# Fitting a minibinder to an anti-sigma factor antagonist

This site on an anti-sigma factor antagonist from Actinomycetes mixes hydrophobic side chains with serines, charged groups and loop backbone. A binder has to cover the greasy surface without stranding the polar groups beside it. The starting point is a 92-residue minibinder. All structures and effects described here come from computation, not from experiment.

Target sequence (possibly a single domain): MAHKISNSDFVSDSAELAGGTLTIATVSHGSIVALTVWGSIDLLTVPQLTEAVDEAVAGRPEGLIIDLTYTDFLSSVGMAALVNAHDAVLPSGGRFGVVAEGSSTARPIKLVGLDQTISLYATIEDALQALTEELAPATRRASA

Starting binder: MKKKLIFDIEKREGFLIVDAAFLLDGKLYNITIISAEDEEEVKEEFGEDYFKITDNIFGPLKIFNGDEEELKEFLKEEVKKRFGKDIEIIEL

Co-folded model of the target and the binder:
């Protein structure tokens, strides 16, 4: 029991159902923080994602992953939040990745060309591997 | 490099929302157009701080009073005014 993540960190009661909600789970993998998002990221729900990102970035992680595997829909404001998350971790030397596959998340990212700026991965395992390698010293590739 | 603007239309009670994004010179910009009579209706429905979510090349969120087809045409005209005909517009 060295690590515990509680869903209650992101509890959103039914009182706010008129605008929809996100469920966001935070998991640390060493110095890499992963946010997994359930629901639809749109104009009314994106503040919940922004708040979770701000909290994660405050811890100065070496890597941040936003996992959209279970996200039902990603709006344009949601993509702006991904860019803001990317820009929030880079100044401190952190790395950033997004896990997305499918037509409701990866497709809009690719169509707009945002995958040229933000690294997009098919699975959380791929993202974790890639970020771990990016955080290694320049010569670490040769020793792996 | 071909520029692509993607958009979708959300229907809410009493509102239509066009949510669009495009990449310009490595930066993502978004355009949100809400069918409403004025900004006070938007604030009443979405809260006083709605603009903190959308930071885009056109400034604050655009408010337009029209039906779905009129919103699509408004989006297309705004894109054409800003960027010309070199942008491919894709509905999600």
């Amino acid at each position: 029991m060295a690590h515990k993540i509680s869903n209650s960190d992101f509890v959103s009661d039914s009182a706010e159902l008129a605008g929809g909600t996100l469920t966001i789970a935070t998991v640390s993998h060493g110095s890499i923080v992963a946010l997994t998002v359930w629901g639809s990221i749109d104009l009314l729900t994106v503040p919940q994602l922004t708040e979770a990102v701000d909290e994660a970035v405050a811890g100065r992680p070496e890597g941040l992953i936003i996992d959209l595997t279970y996200t039902d829909f990603l709006s344009s404001v949601g993509m702006a939040a991904l860019v803001n998350a990317h820009d929030a971790v880079l100044p401190s030397g952190g790395r950033f990745g997004v896990v997305a596959e499918g037509s409701s998340t990866a497709r809009p990212i690719k169509l707009v060309g945002l995958d040229q700026t933000i690294s997009l991965y098919a699975t959380i395992e791929d993202a974790l591997q890639a970020l771990t390698e990016e955080l290694a010293p320049a010569t670490r590739r040769a020793s792996a | 490099m071909k520029k692509k603007l993607i958009f979708d239309i959300e229907k809410r009670e009493g509102f239509l929302i066009v949510d669009a994004a495009f990449l310009l010179d490595g930066k993502l910009y978004n355009i949100t157009i809400i069918s409403a009579e004025d900004e006070e209706e938007v604030k009443e429905e979405f809260g006083e701080d709605y603009f903190k979510i959308t930071d885009n090349i056109f400034g604050p969120l655009k408010i337009f009073n029209g039906d779905e087809e009129e919103l699509k045409e408004f989006l297309k005209e705004e894109v054409k005014k800003r960027f010309g005909k070199d942008i491919e517009i894709i509905e999600l």

Mutations always refer to the binder, and each variant is built on and compared with the best design so far.

## 1. M1Q and L28K

Probably, M1Q with L28K leaves the binder holding the target far less tightly. Binder L28, on the third strand, lies against target M79, A80, V83 and L114, while M1 only grazes target Q116. The variant has no reliable pose. A charge forced into that hydrophobic patch is the likelier cause, though the mutations are not separated.

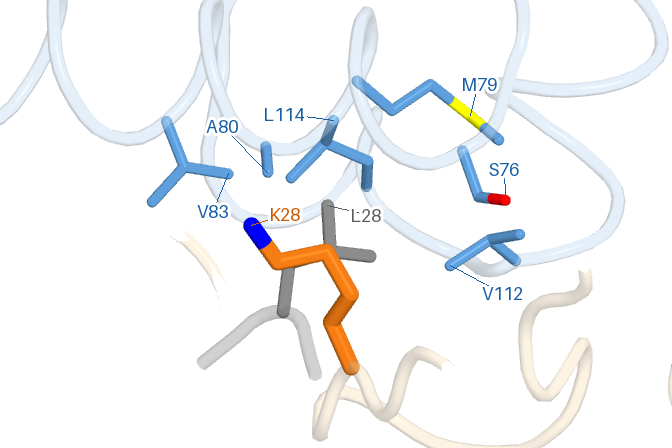
L28K near target M79, A80, V83 and L114, with the old side chain gray, the new one orange and target residues blue. The close-ups each come from a single predicted structure, whose polar contacts are dashed; the discussion ignores those that don't recur across predictions.

## 2. D8Y

D8Y likely leaves complex formation essentially unaffected. Aspartate and tyrosine both rest against target F73 from the first strand, so the ring finds no new partner. D8 stays.

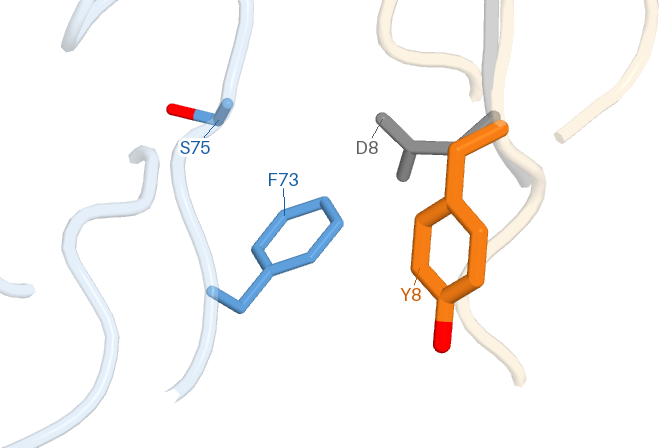
D8Y beside target F73 and S75.

## 3. A21L

Swap in A21L and the binder ends up weaker in the prediction. On the second strand, alanine sits against target S76. Leucine also reaches target M79 and V112, but the pose shifts and binder L28 loses M79. The larger side chain seems to displace existing packing.

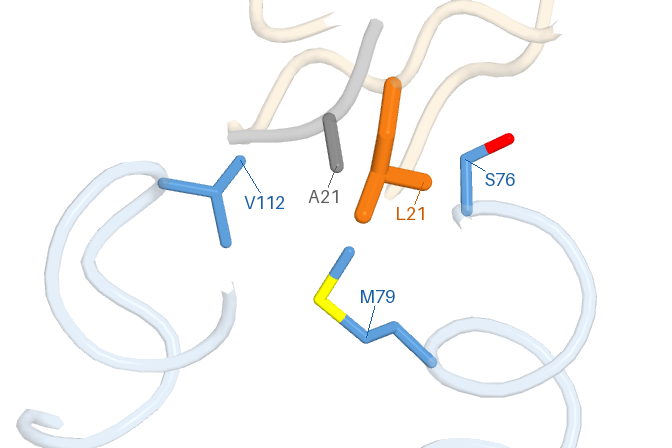
A21L with target S76, M79 and V112.

## 4. E10R

Applied to the best design so far, E10R is predicted to favor binding and is carried forward. The first-strand glutamate sits close to the like charge of target D42, whereas arginine leans on target F73. As the pose shifts, binder I17, D19 and Y50 pick up target L43, V77 and P47, respectively. No new salt bridge appears, so relief of repulsion is a plausible explanation.

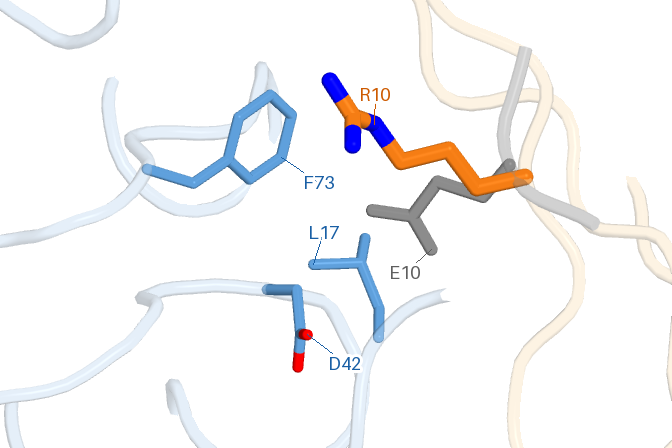
E10R among target L17, D42 and F73.

## 5. L23I

L23I probably loosens the binder's hold. Either isomer on the second strand touches target V112, G113 and L114, although binder I53 loses target P47 in the variant. Branching nearer the backbone may fit less well, but the local contacts do not explain the result.

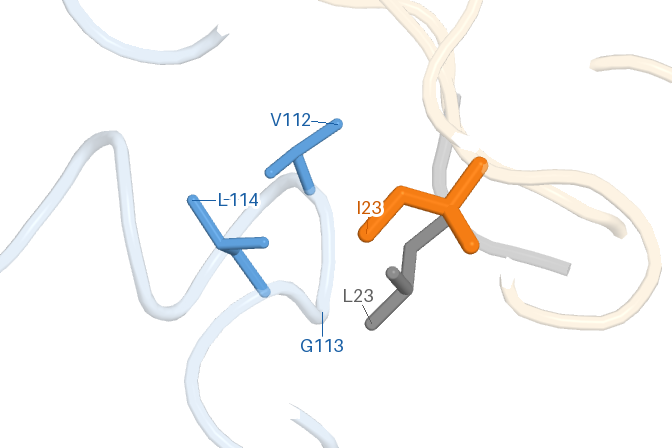
L23I against target V112, G113 and L114.

## 6. A20D and L61I

A20D with L61I likely disfavors complex formation by a wide margin. Position 20, on the second strand, goes from brushing target S76 to a backbone hydrogen bond with it. Next door, however, binder D19 loses its hydrogen bonds to target S75, S76 and V77, and loop residue 61 lets go of target L43. The new bond appears to be poor compensation.

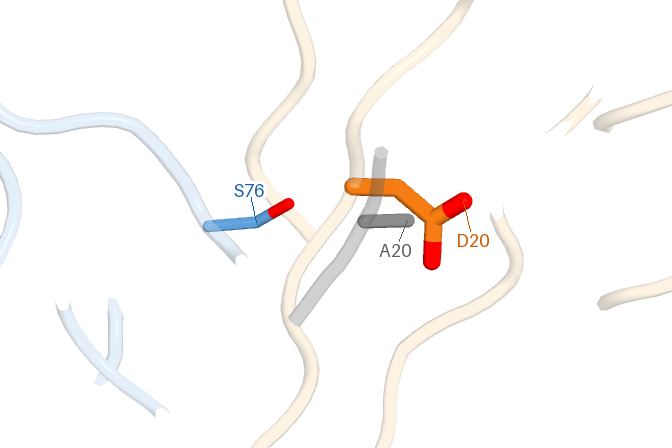
A20D next to target S76.

## 7. R10E, R12Y, I17Y and N30E

Swap in R10E, R12Y, I17Y and N30E, and the result is a weaker predicted binder. E10 again faces the negative charge of target D42, while Y12 keeps target L44 but gives up arginine's salt bridge to D42. Y17 only skims target L43, where isoleucine sat firmly. E30 touches target S76 and V77 without asparagine's hydrogen bond to the S76 backbone. Any of these could contribute.

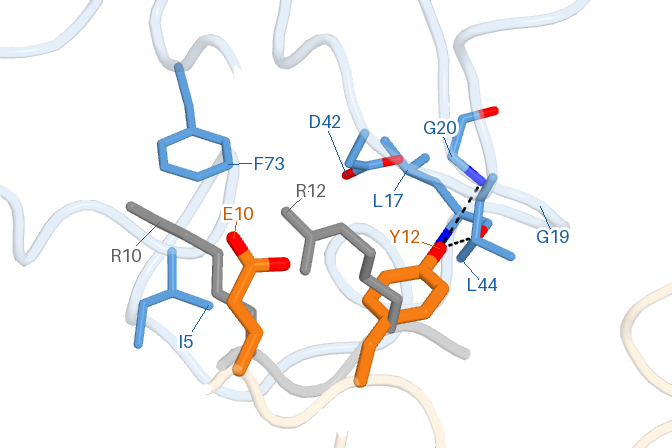
R12Y and R10E near target L17, D42, L44 and F73.

## 8. I6S, D19E, A20I and I31F

Together, I6S, D19E, A20I and I31F are predicted to disfavor binding strongly. On the first strand, serine abandons most of isoleucine's contact with target M79, P108, L111 and V112. E19 still hydrogen-bonds to target S75, S76 and V77, position 20 still just brushes S76, and position 31 has no steady contact either way. Lost hydrophobic cover is a reasonable suspect, but it is not isolated.

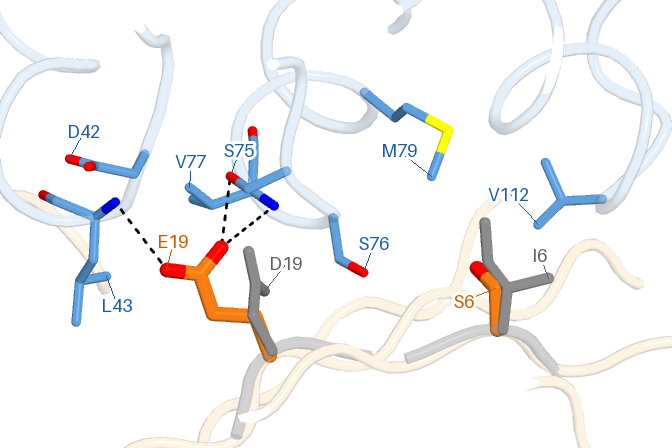
D19E and I6S with target L43, S75, S76, V77, M79 and V112.

## 9. I17R and A20D

Probably, I17R with A20D leaves the binder gripping far less tightly. No dependable pose emerges, so the new contacts are unknown. Both mutations put charge on the second strand, where I17 covers target L43 and A20 lies near target S76. Either could be disruptive.

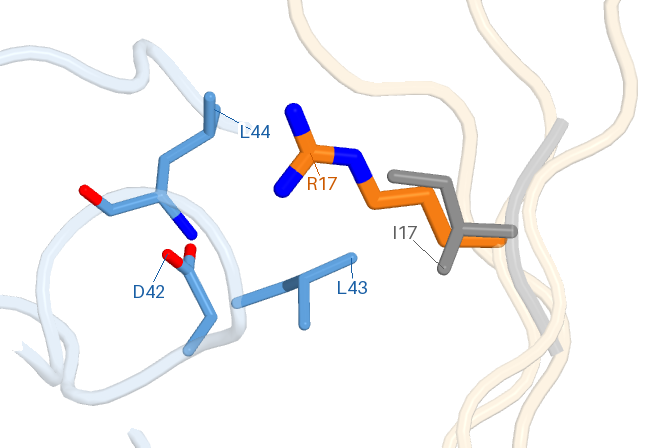
I17R, laid onto the earlier design's pose, near target D42, L43 and L44.

## 10. R10F and I53E

R10F with I53E likely makes little difference to complex formation and is not kept. Phenylalanine adds target L17 and D42 to arginine's F73 contact, and in the shifted pose binder K11 pairs with the backbone of target A15 and L17. Meanwhile, E53 on the second helix loses isoleucine's contact with target P47, and binder D19 sheds hydrogen bonds. Gains and losses may cancel.

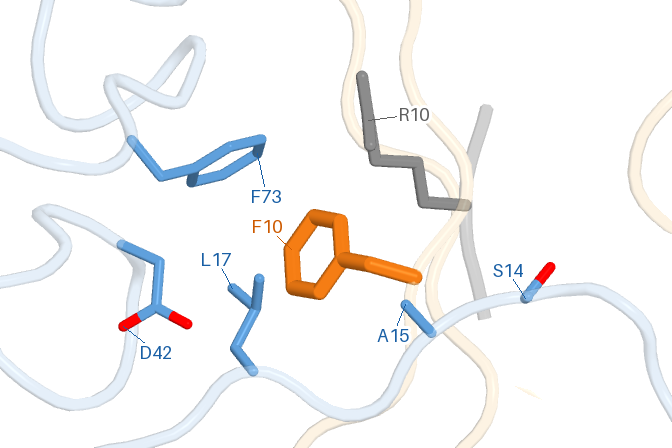
R10F with target L17, D42 and F73.

## 11. D19S and L61R

Swap in D19S and L61R, and the modelled binder ends up weaker. Aspartate hydrogen-bonds across target S75, S76 and V77, but the shorter serine retains only a backbone bond to S76. R61 loses leucine's contact with target L43. Binder D8 forms bonds to S75 and S76, apparently without making up the loss.

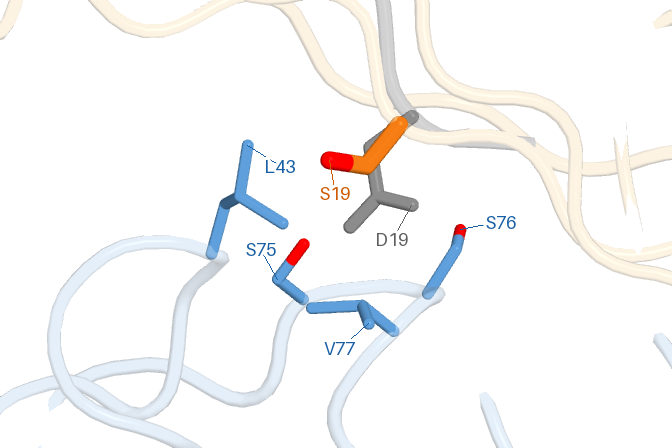
D19S near target S75, S76 and V77.

## 12. D19S and F46Q

Applied to the best design so far, D19S with F46Q is expected to disfavor binding sharply. S19 now only grazes target S75 and S76, and glutamine on the first helix loses phenylalanine's contact with target L44. The pose shifts, and binder Y50, I57 and F58 lose packing too. Weakening a polar and a hydrophobic anchor together may unseat this side of the binder.

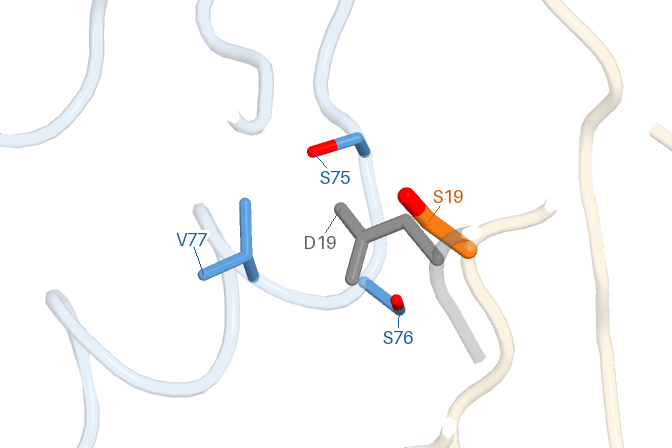
D19S beside target S75, S76 and V77.

## 13. I6V, R10Y, E13K and L92N

I6V, R10Y, E13K and L92N together probably tighten binding, and all are carried forward. In a shifted pose, Y10 spreads across target L17, D42, F73 and S75 and hydrogen-bonds to the L43 backbone. V6 gives up target M79 and P108 but keeps L111 and V112, adding a backbone bond to S76.

Positions 13 and 92 previously made only glancing contact. Now K13 makes a backbone bond to target E16 and lies on L44, while N92 bonds to target R107 and rests on P108. Tyrosine's ring and hydroxyl seem well suited to this mixed surface, but no single mutation can take the credit.

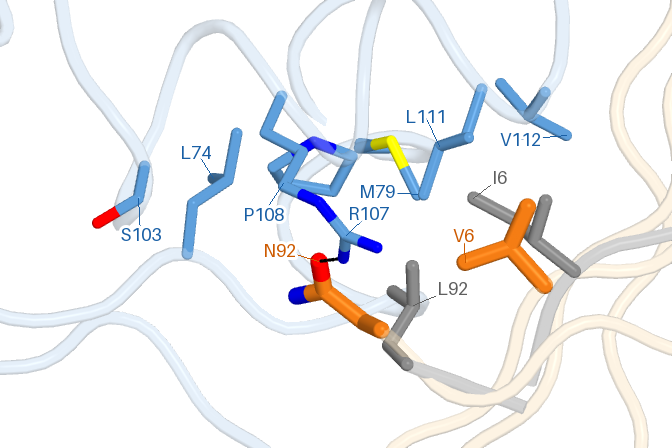
I6V and L92N with target M79, R107, P108, L111 and V112.

## 14. R12Y and N30E

R12Y with N30E likely disfavors complex formation heavily. Tyrosine still touches target L17 and L44 but loses arginine's salt bridge to D42 and its bonds to the L17 and G19 backbone. Glutamate contacts target S76, V77 and A80, yet lacks the amide that can donate a hydrogen bond to the S76 backbone. As in variant 7, packing seems not to replace these polar links.

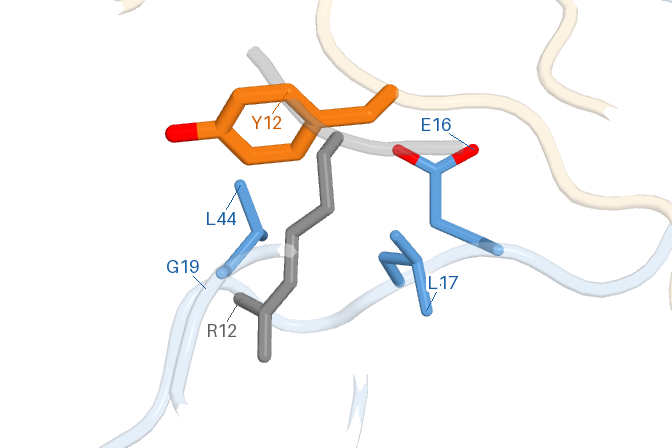
R12Y near target L17, G19 and L44, with the old binder laid onto the new pose.

## 15. D67T and V79A

Swap in D67T and V79A, and the binder ends up stronger in the prediction, so both are kept. Neither loop position 67 nor position 79 on the third helix touches the target steadily, before or after. Elsewhere, binder Y10 and F46 gain target L43 and binder T32 gains target V77, while binder K52, I53 and N56 lose contacts. The effect is presumably indirect, and the contacts do not settle its cause.

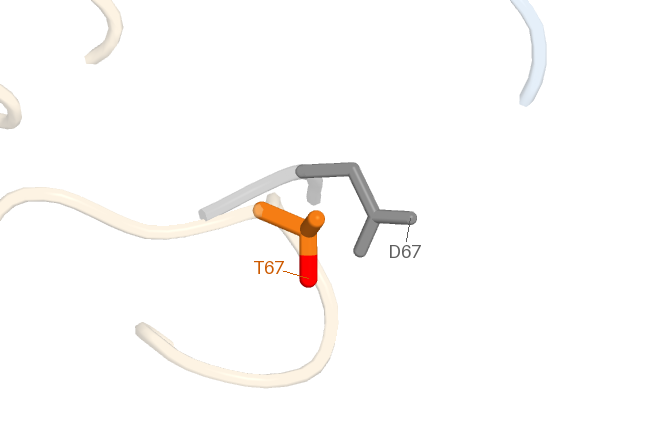
D67T, with no target residue close enough to draw.

## 16. K4A and L61F

Applied to the best design so far, K4A with L61F is computed to disfavor binding. Position 4 only skims target L111 and V112 with either side chain. F61 loses target L43, as isoleucine and arginine did, and binder Y50 loses its bond to the L43 backbone. Leucine's shape may matter here, although it is never changed alone.

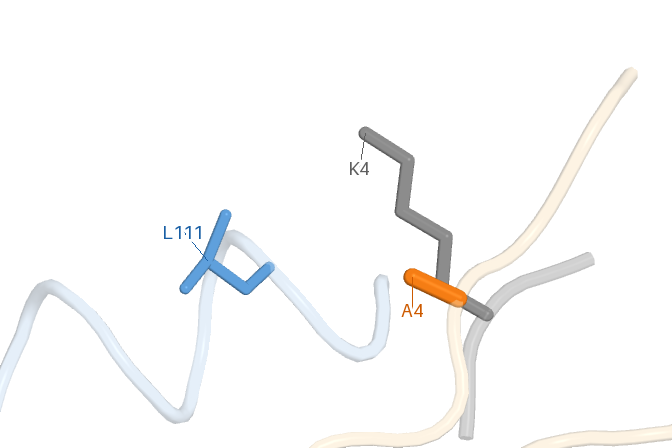
K4A near target L111.

## 17. A20S and I34Q

Probably, A20S with I34Q leaves the binder far more loosely attached. S20 gains a backbone bond to target S76, but Q34 on the third strand retains little of isoleucine's contact with target L43. The pose shifts, and binder Y10 and F46 lose L43 too, suggesting a disturbed hydrophobic cluster. Still, every variant that replaces A20 fares much worse, so serine may share the blame.

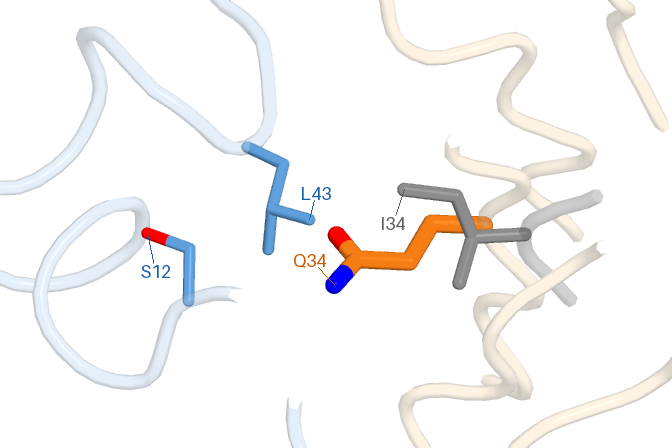
I34Q near target S12 and L43, with the old binder laid onto the new pose.

## What this target wants

The best design overall is variant 15, which carries I6V, E10Y, E13K, D67T, V79A and L92N relative to the start. It is predicted to bind far better than the starting binder, with a confidently modelled interface.

Final binder: MKKKLVFDIYKRKGFLIVDAAFLLDGKLYNITIISAEDEEEVKEEFGEDYFKITDNIFGPLKIFNGTEEELKEFLKEEAKKRFGKDIEIIEN

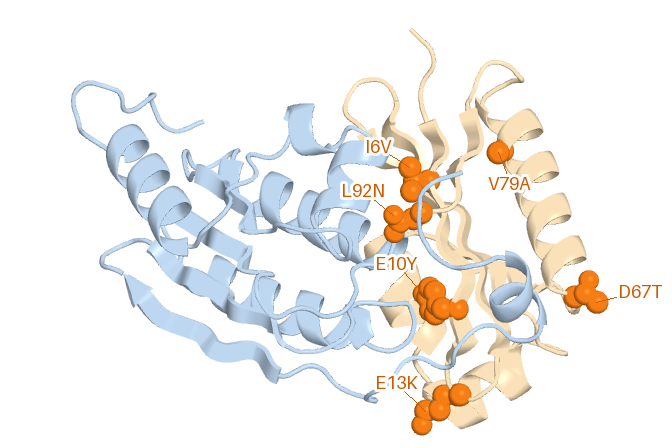
The final complex, with the target pale blue, the binder pale orange and side chains that differ from the start as orange spheres.

The predictions favor hydrophobic cover in two areas. Binder I17, I34, F46 and L61 gather around target L43 and L44, while binder V6, L23 and L28 cover the patch formed by target M79, A80, V83 and L111 through L114.

They also favor well-placed polar groups. Binder D19 and N30 hydrogen-bond within target S75 to V77, and binder R12 pairs with target D42 and nearby backbone. Binder position 10 does best in designs with an uncharged ring or an arginine, with tyrosine in the final one.

The predictions argue against an acid facing target D42, charged or polar replacements in either hydrophobic area, and extra bulk at binder positions 20 and 21. The evidence is firmest for positions 10, 21 and 23, which are each changed alone. The other preferences are inferred from combined mutations.